# Mutating an antibody Fv against ThiS, round by round

The target was the bacterial thiamine biosynthesis protein ThiS.

Target sequence: MTLTASPSSIQLNGQPYVTSAPDVLALVAELLGKPLRSDGSCASGARLGVAVAVNGVVVPRVQWQGTPVAAGQRIEVVTAKQGG

Starting Fv, with heavy chain (HC) and light chain (LC) each numbered sequentially: VH: EVQLLESGGGLVQPGGSLRLSCAASGFTLSNYAMSWVRQAPGKGLEWVSSILPGGVNTYYADSVKGRFTISRDNSKNTLYLQMNSLRAEDTAVYYCARTNKYSLLSLDHMAVWGQGTTVTVSS VL: QAVLTQPASLSASPGASASLTCTLRSGIDDDDYYIYWYQQKPGSPPQYLLRYYSDSDKQQGSGVPSRFSGSKDASANAGILLISGLQSEDEADYYCMIREHGSYVFGGGTKLTVL

Predicted complex (target, then binder):
Amino acid sequence: MTLTASPSSIQLNGQPYVTSAPDVLALVAELLGKPLRSDGSCASGARLGVAVAVNGVVVPRVQWQGTPVAAGQRIEVVTAKQGG
Amino acid sequence: EVQLLESGGGLVQPGGSLRLSCAASGFTLSNYAMSWVRQAPGKGLEWVSSILPGGVNTYYADSVKGRFTISRDNSKNTLYLQMNSLRAEDTAVYYCARTNKYSLLSLDHMAVWGQGTTVTVSS
Amino acid sequence: QAVLTQPASLSASPGASASLTCTLRSGIDDDDYYIYWYQQKPGSPPQYLLRYYSDSDKQQGSGVPSRFSGSKDASANAGILLISGLQSEDEADYYCMIREHGSYVFGGGTKLTVL
């Protein structure tokens, strides 16, 4: 018996997007091509400069893990370059 | 058996156009991100373009933006690269490569490659 | 500065080991990336060898001998492909690759000669 994740059809930055990511942390890791710690930081400790909103509601970086990604959501992932 | 087969290469003059095809078998192409990678004679690999599942998210190397268009026809299980305004520096073997399936468990970026098709841009 | 820099060539003897480096430019950190490695023999398409992020998060390509292994050298900001027990068929071009958002970046490649 094999369990497989069903892909979710979402709107990512206004475009159709299909992902099997279960939560925002996994989605951001997938988009950046980098593993992330549970608090959303890189292994080096570097800040990503990335902001996320789900259905118009900002999701803080430390809440990315556990915030579900589900079919029909509107998700915005934007680069927020900042000093330090 | 997973296979990718490129075609459509040939000799073309600068400023001309060519459309490359990549026929996929053994998997459903629309479930994967797909890429074109080229290699000029005697040179290294250069990523050209990628298309994500869902069909509208496309990415291009700066050297080809505005001239090349990646697309796919899911009913034919085929990836395309439309190349316009060709230049001598576009001369290369063009490979298609299967990137990743959108899944938490898949990190198989460019694990499957076709044999390549040769594009020569010369006067 | 190129994003990934590889030495153009390297020679090693049969039975010895070769250590191929892939140096990331300043401003990005090798600790943050999966580093993918590909082998290409003359007249053939590239073949996936392996990826390496850490000792607990790495993958050998299907059918790739265990004498190929990946690692990182943080002091050099580099990925490493180690090929032990070199055989004549290991003579090939070797490329590293990273993913950066929606893009892919290859190193310039290293031609390995087995003498």
């Amino acid at each position: 018996m094999t369990l497989t994740a069903s892909p979710s059809s979402i709107q990512l930055n206004g475009q159709p997007y299909v992902t099997s990511a279960p939560d925002v942390l996994a989605l951001v890791a997938e988009l950046l091509g980098k593993p992330l710690r549970s608090d959303g930081s890189c292994a080096s400790g570097a800040r990503l400069g990335v902001a996320v909103a789900v259905n118009g509601v900002v999701v803080p970086r430390v809440q990315w893990q556990g915030t579900p990604v589900a079919a029909g959501q509107r998700i915005e992932v934007v680069t927020a370059k900042q000093g330090g | 058996e997973v296979q990718l087969l490129e075609s459509g290469g040939g000799l073309v003059q600068p400023g001309g156009s060519l459309r490359l095809s990549c026929a996929a078998s053994g998997f459903t192409l629309s479930n994967y991100a797909m890429s074109w990678v080229r290699q000029a004679p005697g040179k290294g690999l250069e990523w050209v373009s990628s298309i994500l599942p869902g069909g509208v998210n496309t990415y291009y190397a700066d050297s080809v933006k505005g001239r090349f268009t990646i697309s796919r026809d899911n009913s034919k299980n085929t990836l395309y690269l439309q190349m316009n305004s060709l230049r001598a520096e576009d001369t290369a073997v063009y490979y298609c490569a299967r990137t990743n399936k959108y899944s938490l468990l898949s990190l198989d970026h460019m694990a499957v490659w076709g044999q390549g098709t040769t594009v020569t841009v010369s006067s | 500065q190129a994003v990934l820099t590889q030495p153009a060539s390297l020679s090693a003897s049969p039975g010895a080991s070769a250590s191929l480096t892939c140096t990331l430019r300043s401003g990005i950190d090798d600790d943050d990336y999966y580093i993918y490695w590909y082998q290409q023999k003359p007249g053939s398409p590239p073949q996936y060898l392996l990826r390496y992020y850490s000792d607990s998060d790495k993958q050998q390509g299907s059918g790739v001998p265990s004498r190929f292994s990946g690692s990182k050298d943080a002091s050099a900001n580099a990925g490493i492909l180690l090929i032990s027990g070199l055989q004549s068929e290991d003579e090939a071009d070797y490329y590293c690759m990273i993913r950066e958002h929606g893009s892919y970046v290859f190193g310039g490649g290293t031609k390995l000669t087995v003498l």

All structures and binding effects here are model predictions, and experiments might show something different.

## Round 1: S to Q at HC 103 and H to G at LC 101

Engineered together into the starting design, S to Q at HC position 103 and H to G at LC position 101 tightened predicted binding. This variant became the current lead.

In CDR-H3, HC S103 had grazed target S20, and the glutamine grazed target E30 instead. In CDR-L3, LC H101 had made a backbone-to-backbone hydrogen bond with target L32. Such a bond needs no side chain, and glycine kept it. Removing the histidine may have let the loop sit more comfortably, but neither mutation was tested alone, so neither could be given the credit.

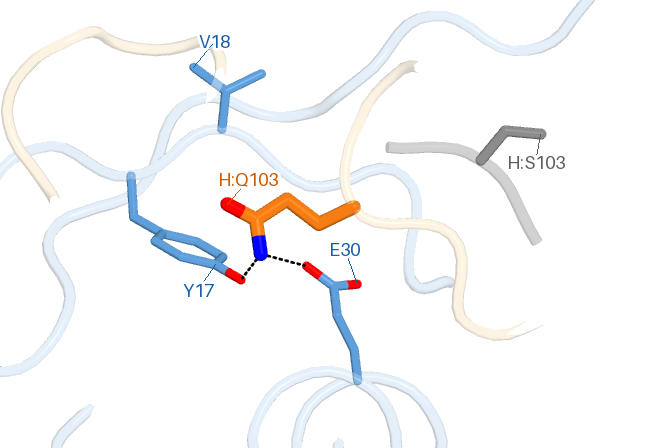
S (gray) to Q (orange) at HC 103, with target Y17, V18 and E30 in blue and the old binder laid onto the new pose. Each close-up shows one of several predicted models, with close polar atoms joined by dashes; the discussion ignores those that don't recur across predictions.

## Round 2: G to M at LC 102

Applied to the current lead, G to M at LC position 102 favored binding in the model, and the mutation was carried forward.

The glycine had only brushed L31, a helical residue of the target, whereas methionine packed against it. A flexible, nonpolar side chain suits a leucine neighbor, and burying that hydrophobic surface probably helped. In CDR-H2, HC N57 also gained a hydrogen bond to the backbone of target P16.

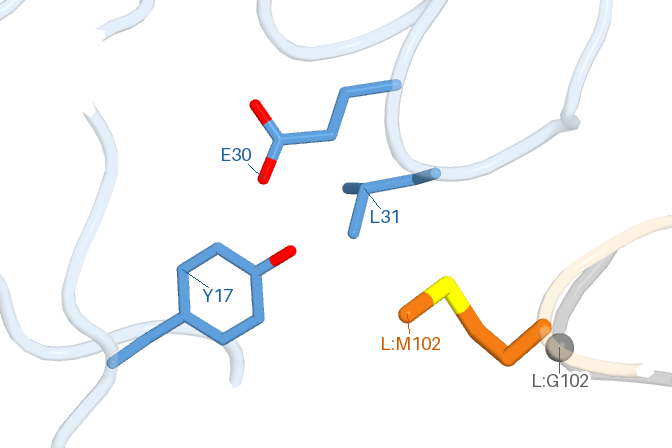
G to M at LC 102, with target Y17, E30 and L31.

## Round 3: G to M at LC 101

With G to M at LC position 101, predicted affinity fell, so the lead kept its glycine.

Methionine retained the backbone hydrogen bond with target L32 and added packing against that residue, while LC Y33 gained a hydrogen bond to target K34. These contacts did not explain the loss. One possibility was that the loop preferred a backbone shape that glycine adopts more easily than other residues.

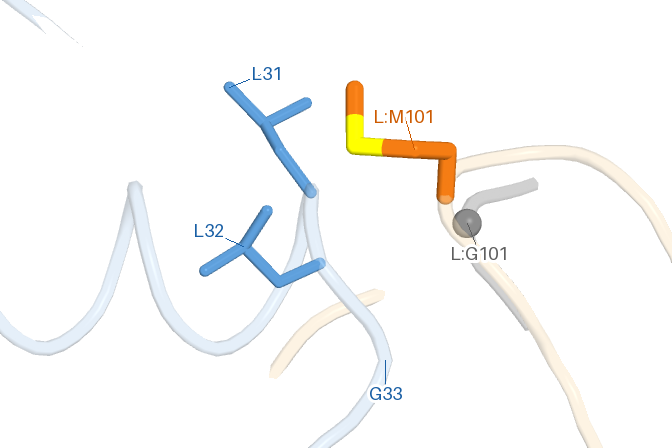
G to M at LC 101, with target L31, L32 and G33.

## Round 4: M to E at LC 102

The predicted outcome of M to E at LC position 102 was a loss of affinity. Methionine stayed.

Where methionine had packed against target L31, glutamate made only glancing contact. The two side chains are similar in length, but a carboxylate is costly to pull out of water and gains little beside a leucine. Together with round 2, this suggested that the position rewarded nonpolar packing.

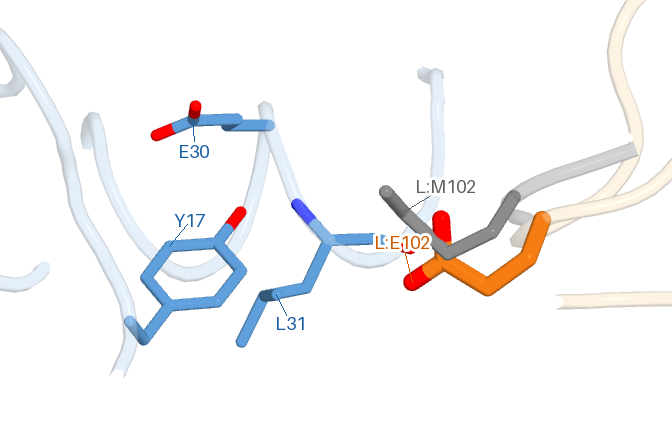
M to E at LC 102, with target Y17, E30 and L31.

## Round 5: Q to F at HC 103 and D to H at LC 32

Introduced into the current lead, Q to F at HC position 103 and D to H at LC position 32 greatly loosened predicted binding. Both were dropped.

HC Q103 had no stable target contact in this lead. LC D32, in CDR-L1, had packed against target C42 and hydrogen-bonded to the backbone of target A43 and S44, as well as to the S44 side chain. The variant could not be placed reliably on the target, so its contacts were unknown. Losing the aspartate seemed the likelier cause, although the phenylalanine could have contributed.

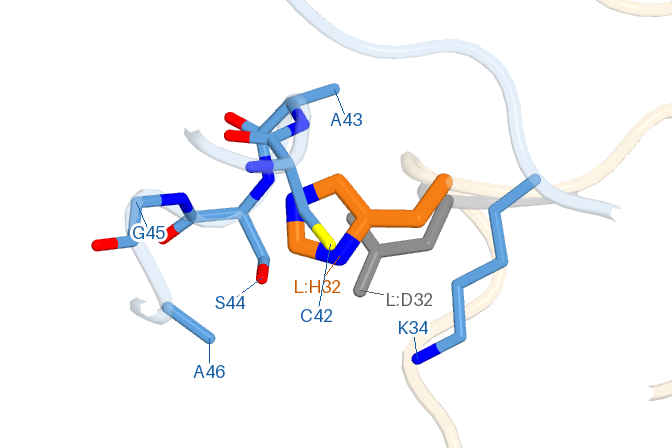
D to H at LC 32, with the variant laid onto the earlier pose beside target C42, A43 and S44.

## Round 6: R to H at LC 99

Applied to the current lead, R to H at LC position 99 strongly disfavored modelled binding, and arginine was retained.

LC R99 had rested against target G33 and hydrogen-bonded to the backbone of target E30. Histidine kept the packing but lost the bond, probably because it lacked arginine's reach. LC M102 also lost its packing on target L31. New packing of HC L105 on target E30 and a salt bridge between LC E100 and target K34 evidently did not compensate.

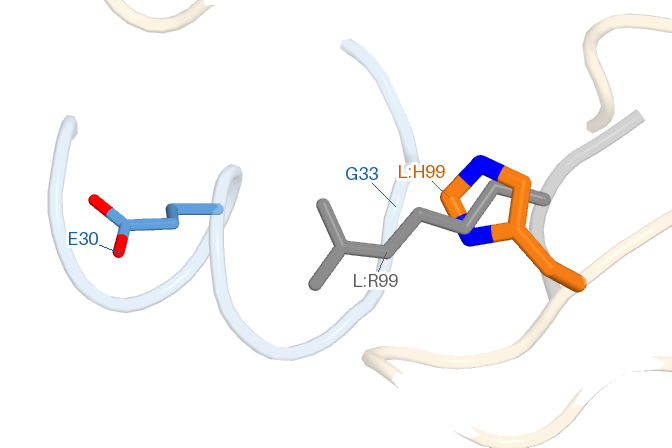
R to H at LC 99, with target E30 and G33.

## Round 7: G to L at LC 101

With G to L at LC position 101, computed affinity fell sharply. The lead was unchanged.

Leucine packed against target L32, but the backbone hydrogen bond that glycine had made with that residue disappeared, and the binder shifted on the target. A bulky, branched side chain may have kept the two backbones from approaching closely enough.

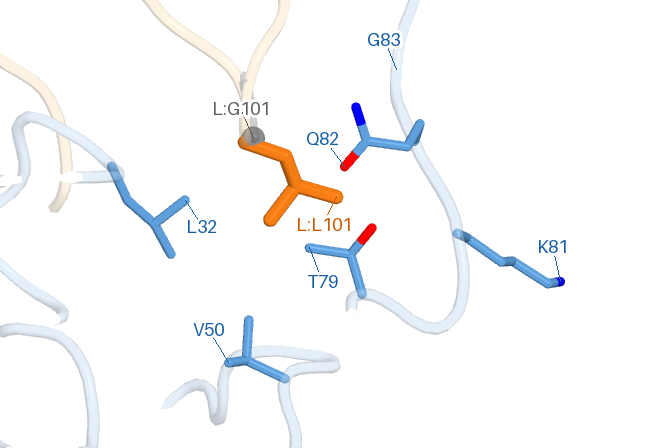
G to L at LC 101, with the old binder laid onto the new pose near target L32, V50, T79 and K81.

## Round 8: D to G at LC 32

For D to G at LC position 32, the prediction was a large loss of affinity, and the mutation was discarded.

The aspartate's contacts with target C42, A43 and S44 vanished. The pose changed, leaving the glycine in faint contact with target K34. A short carboxylate is well suited to accepting hydrogen bonds from backbone amides and a serine hydroxyl, and this single mutation suggested that LC D32 anchored the Fv to that target loop.

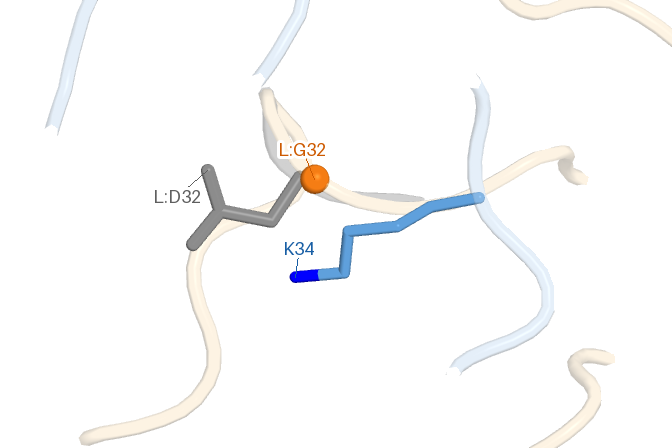
D to G at LC 32, with target K34 and the old binder laid onto the new pose.

## Round 9: G to T at LC 101

Engineered into the current lead, G to T at LC position 101 loosened predicted binding. Glycine again stayed.

Threonine preserved the backbone hydrogen bond with target L32. Elsewhere, LC Y33 gained a hydrogen bond to target K34, while HC N57 stopped packing against target Y17. Methionine, leucine and threonine had all fared worse than glycine, with or without the backbone bond, which pointed to limited room or a need for glycine's flexibility.

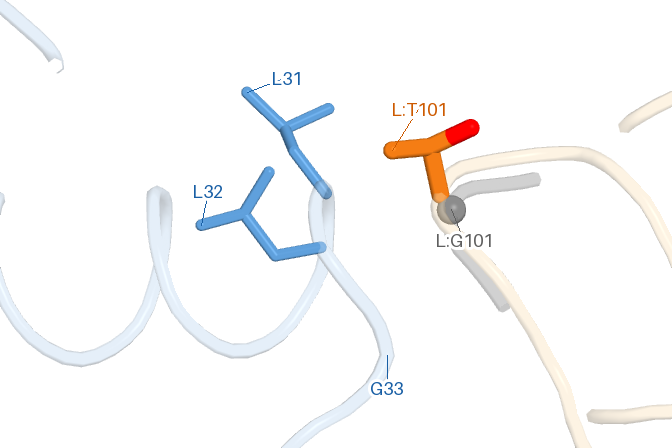
G to T at LC 101, with target L31, L32 and G33.

## Round 10: Q to V at HC 103

Applied to the current lead, Q to V at HC position 103 was roughly binding-neutral in the model, so glutamine was kept.

The glutamine had made no lasting contact, whereas valine packed against target E30. A small nonpolar group probably had little to gain against a charged side chain, and the position appeared to tolerate either residue.

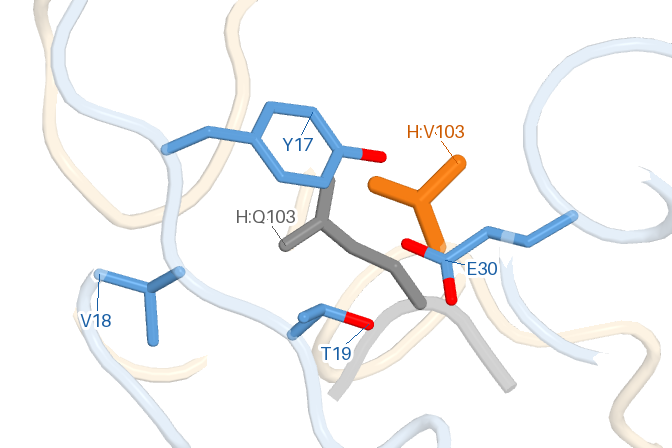
Q to V at HC 103, with target Y17, V18, T19 and E30.

## Round 11: D to N at LC 31 and Y to F at LC 33

With D to N at LC position 31 and Y to F at LC position 33, predicted affinity stayed about where it was. Neither mutation was adopted.

LC D31 had lightly touched target A43 and S44, and asparagine brushed only A43. At LC 33, phenylalanine packed against target K34 just as tyrosine had, as either ring can lie along a lysine's hydrocarbon stem. Unless opposing effects cancelled, the lost charge and hydroxyl mattered little in this lead.

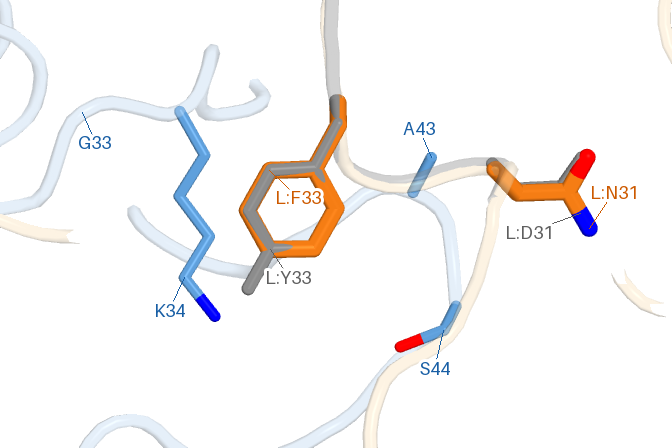
D to N at LC 31 and Y to F at LC 33, with target G33, K34, A43 and S44.

## Round 12: N to L at HC 57

The computed outcome of N to L at HC position 57 was a loss of affinity, and asparagine remained.

HC N57 had packed against target Y17 and hydrogen-bonded to the backbone of target P16, both in a strand. Leucine packed against target Q15 and Y17, but its side chain could not form the bond. HC Y102 gained a backbone-to-backbone hydrogen bond with target S20, apparently too little to offset the loss. The strand's backbone seemed to need a polar partner here.

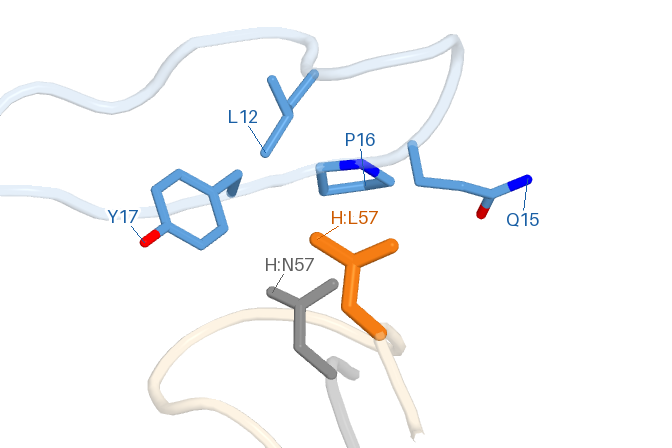
N to L at HC 57, with target L12, Q15, P16 and Y17.

## Round 13: S to T at HC 106 and D to Y at LC 32

Built into the current lead, S to T at HC position 106 and D to Y at LC position 32 severely loosened predicted binding. Neither was carried forward.

HC S106 had lacked a consistent target contact, while LC D32 had gripped the target loop from C42 to S44. No trustworthy pose emerged for the variant. The two effects could not be separated, but round 8 made the loss of aspartate the main suspect, and a large aromatic ring would be a poor substitute for a compact carboxylate.

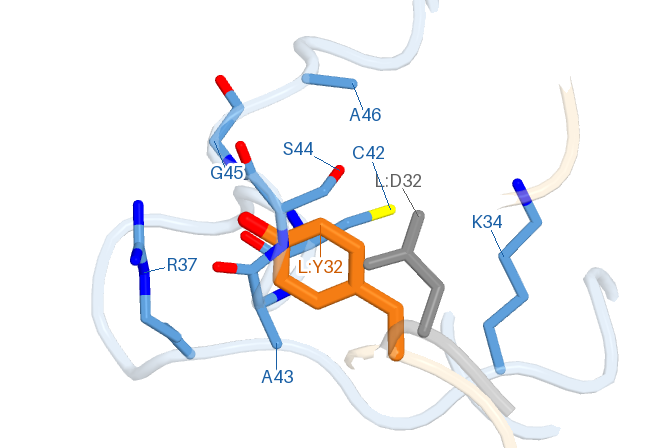
D to Y at LC 32, with the variant laid onto the earlier pose beside target R37, C42, A43 and S44.

## Round 14: Y to K at HC 102

Applied to the current lead, Y to K at HC position 102 favored predicted binding, and this variant took over as lead.

The tyrosine had only skimmed target T19 and S20, and the lysine found no stable partner. The pose shifted, however. HC L105 gained packing against target P7, HC S106 against target E30, and LC Y33 formed a hydrogen bond to target K34. The benefit was therefore probably indirect: exchanging a bulky ring for a flexible side chain that is comfortable in water may have let the rest of CDR-H3 settle onto the target.

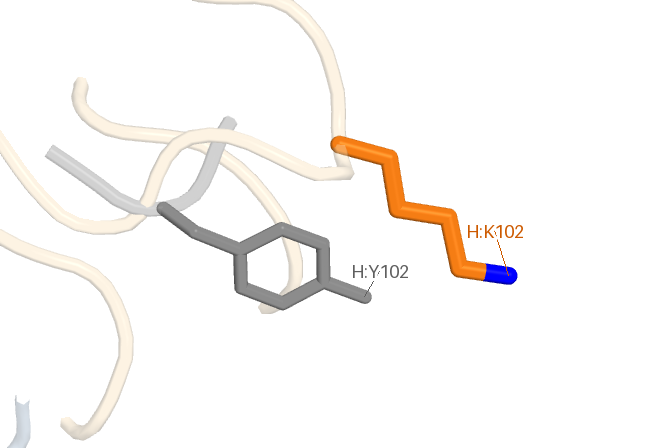
Y to K at HC 102, with the old binder laid onto the new pose and no target residue near enough to draw.

## Round 15: Y to K at LC 53

With Y to K at LC position 53, modelled affinity fell steeply, so the tyrosine was kept.

LC Y53, in CDR-L2, had packed against target P35, and the lysine variant gave no dependable pose. Aromatic rings stack well against proline, and lysine offers no comparable flat face, which may explain the loss. Unlike the same substitution in round 14, this one removed a ring that had a clear packing partner.

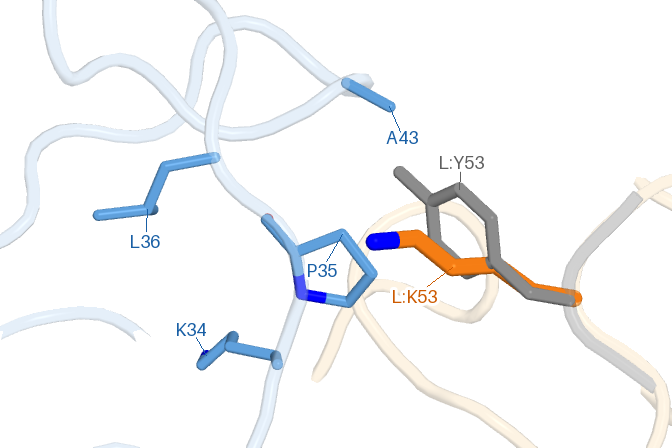
Y to K at LC 53, with the variant laid onto the earlier pose beside target K34, P35, L36 and A43.

## The final design

The best design was the lead from round 14, whose predicted binding was far better than that of the starting Fv. It carried Y to K at HC position 102, S to Q at HC position 103, H to G at LC position 101 and G to M at LC position 102. Its interface was modelled with confidence.

Final sequence: VH: EVQLLESGGGLVQPGGSLRLSCAASGFTLSNYAMSWVRQAPGKGLEWVSSILPGGVNTYYADSVKGRFTISRDNSKNTLYLQMNSLRAEDTAVYYCARTNKKQLLSLDHMAVWGQGTTVTVSS VL: QAVLTQPASLSASPGASASLTCTLRSGIDDDDYYIYWYQQKPGSPPQYLLRYYSDSDKQQGSGVPSRFSGSKDASANAGILLISGLQSEDEADYYCMIREGMSYVFGGGTKLTVL

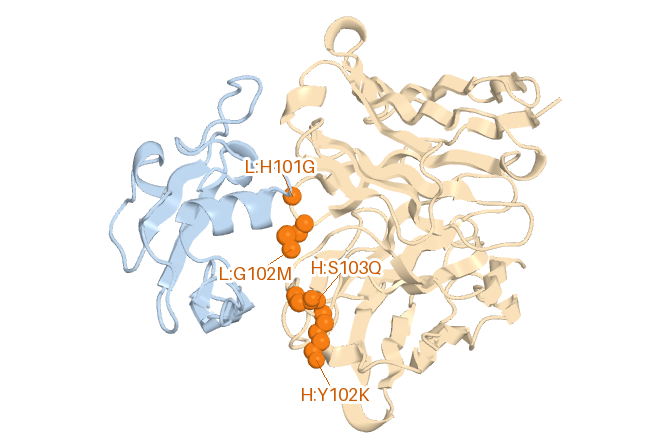
The final complex, with the target in pale blue, the binder in pale orange and side chains that differ from the start as orange spheres.

## What ThiS wants from a binder

Along target residues E30 to P35, the predictions favored a close-fitting light chain. That meant arginine's long hydrogen-bond donor at LC 99 for the target E30 backbone, glycine at LC 101 against the target L32 backbone, and a nonpolar methionine at LC 102 on target L31. Aromatic rings suited LC 33 beside target K34 and LC 53 on target P35. The target loop from C42 to S44 called for aspartate at LC 32, and every variant without it was predicted to bind far worse.

On the heavy chain, the predictions favored a polar asparagine at HC 57 for the target P16 backbone. They also preferred lysine to tyrosine at HC 102, in a pose where HC L105 packed against target P7, V18 and T19, and HC S106 against target E30. HC L52 on target Y17, HC V56 on target P16, LC D29 on target S44 and LC Y34 on target P35 completed the interface, although their preferences were never tested.

The changes to avoid, by these predictions, were adding a side chain at LC 101, placing a negative charge at LC 102, swapping the ring at LC 53 for lysine, and giving up hydrogen bonds to the target backbone at LC 32, LC 99 or HC 57, even in exchange for extra packing.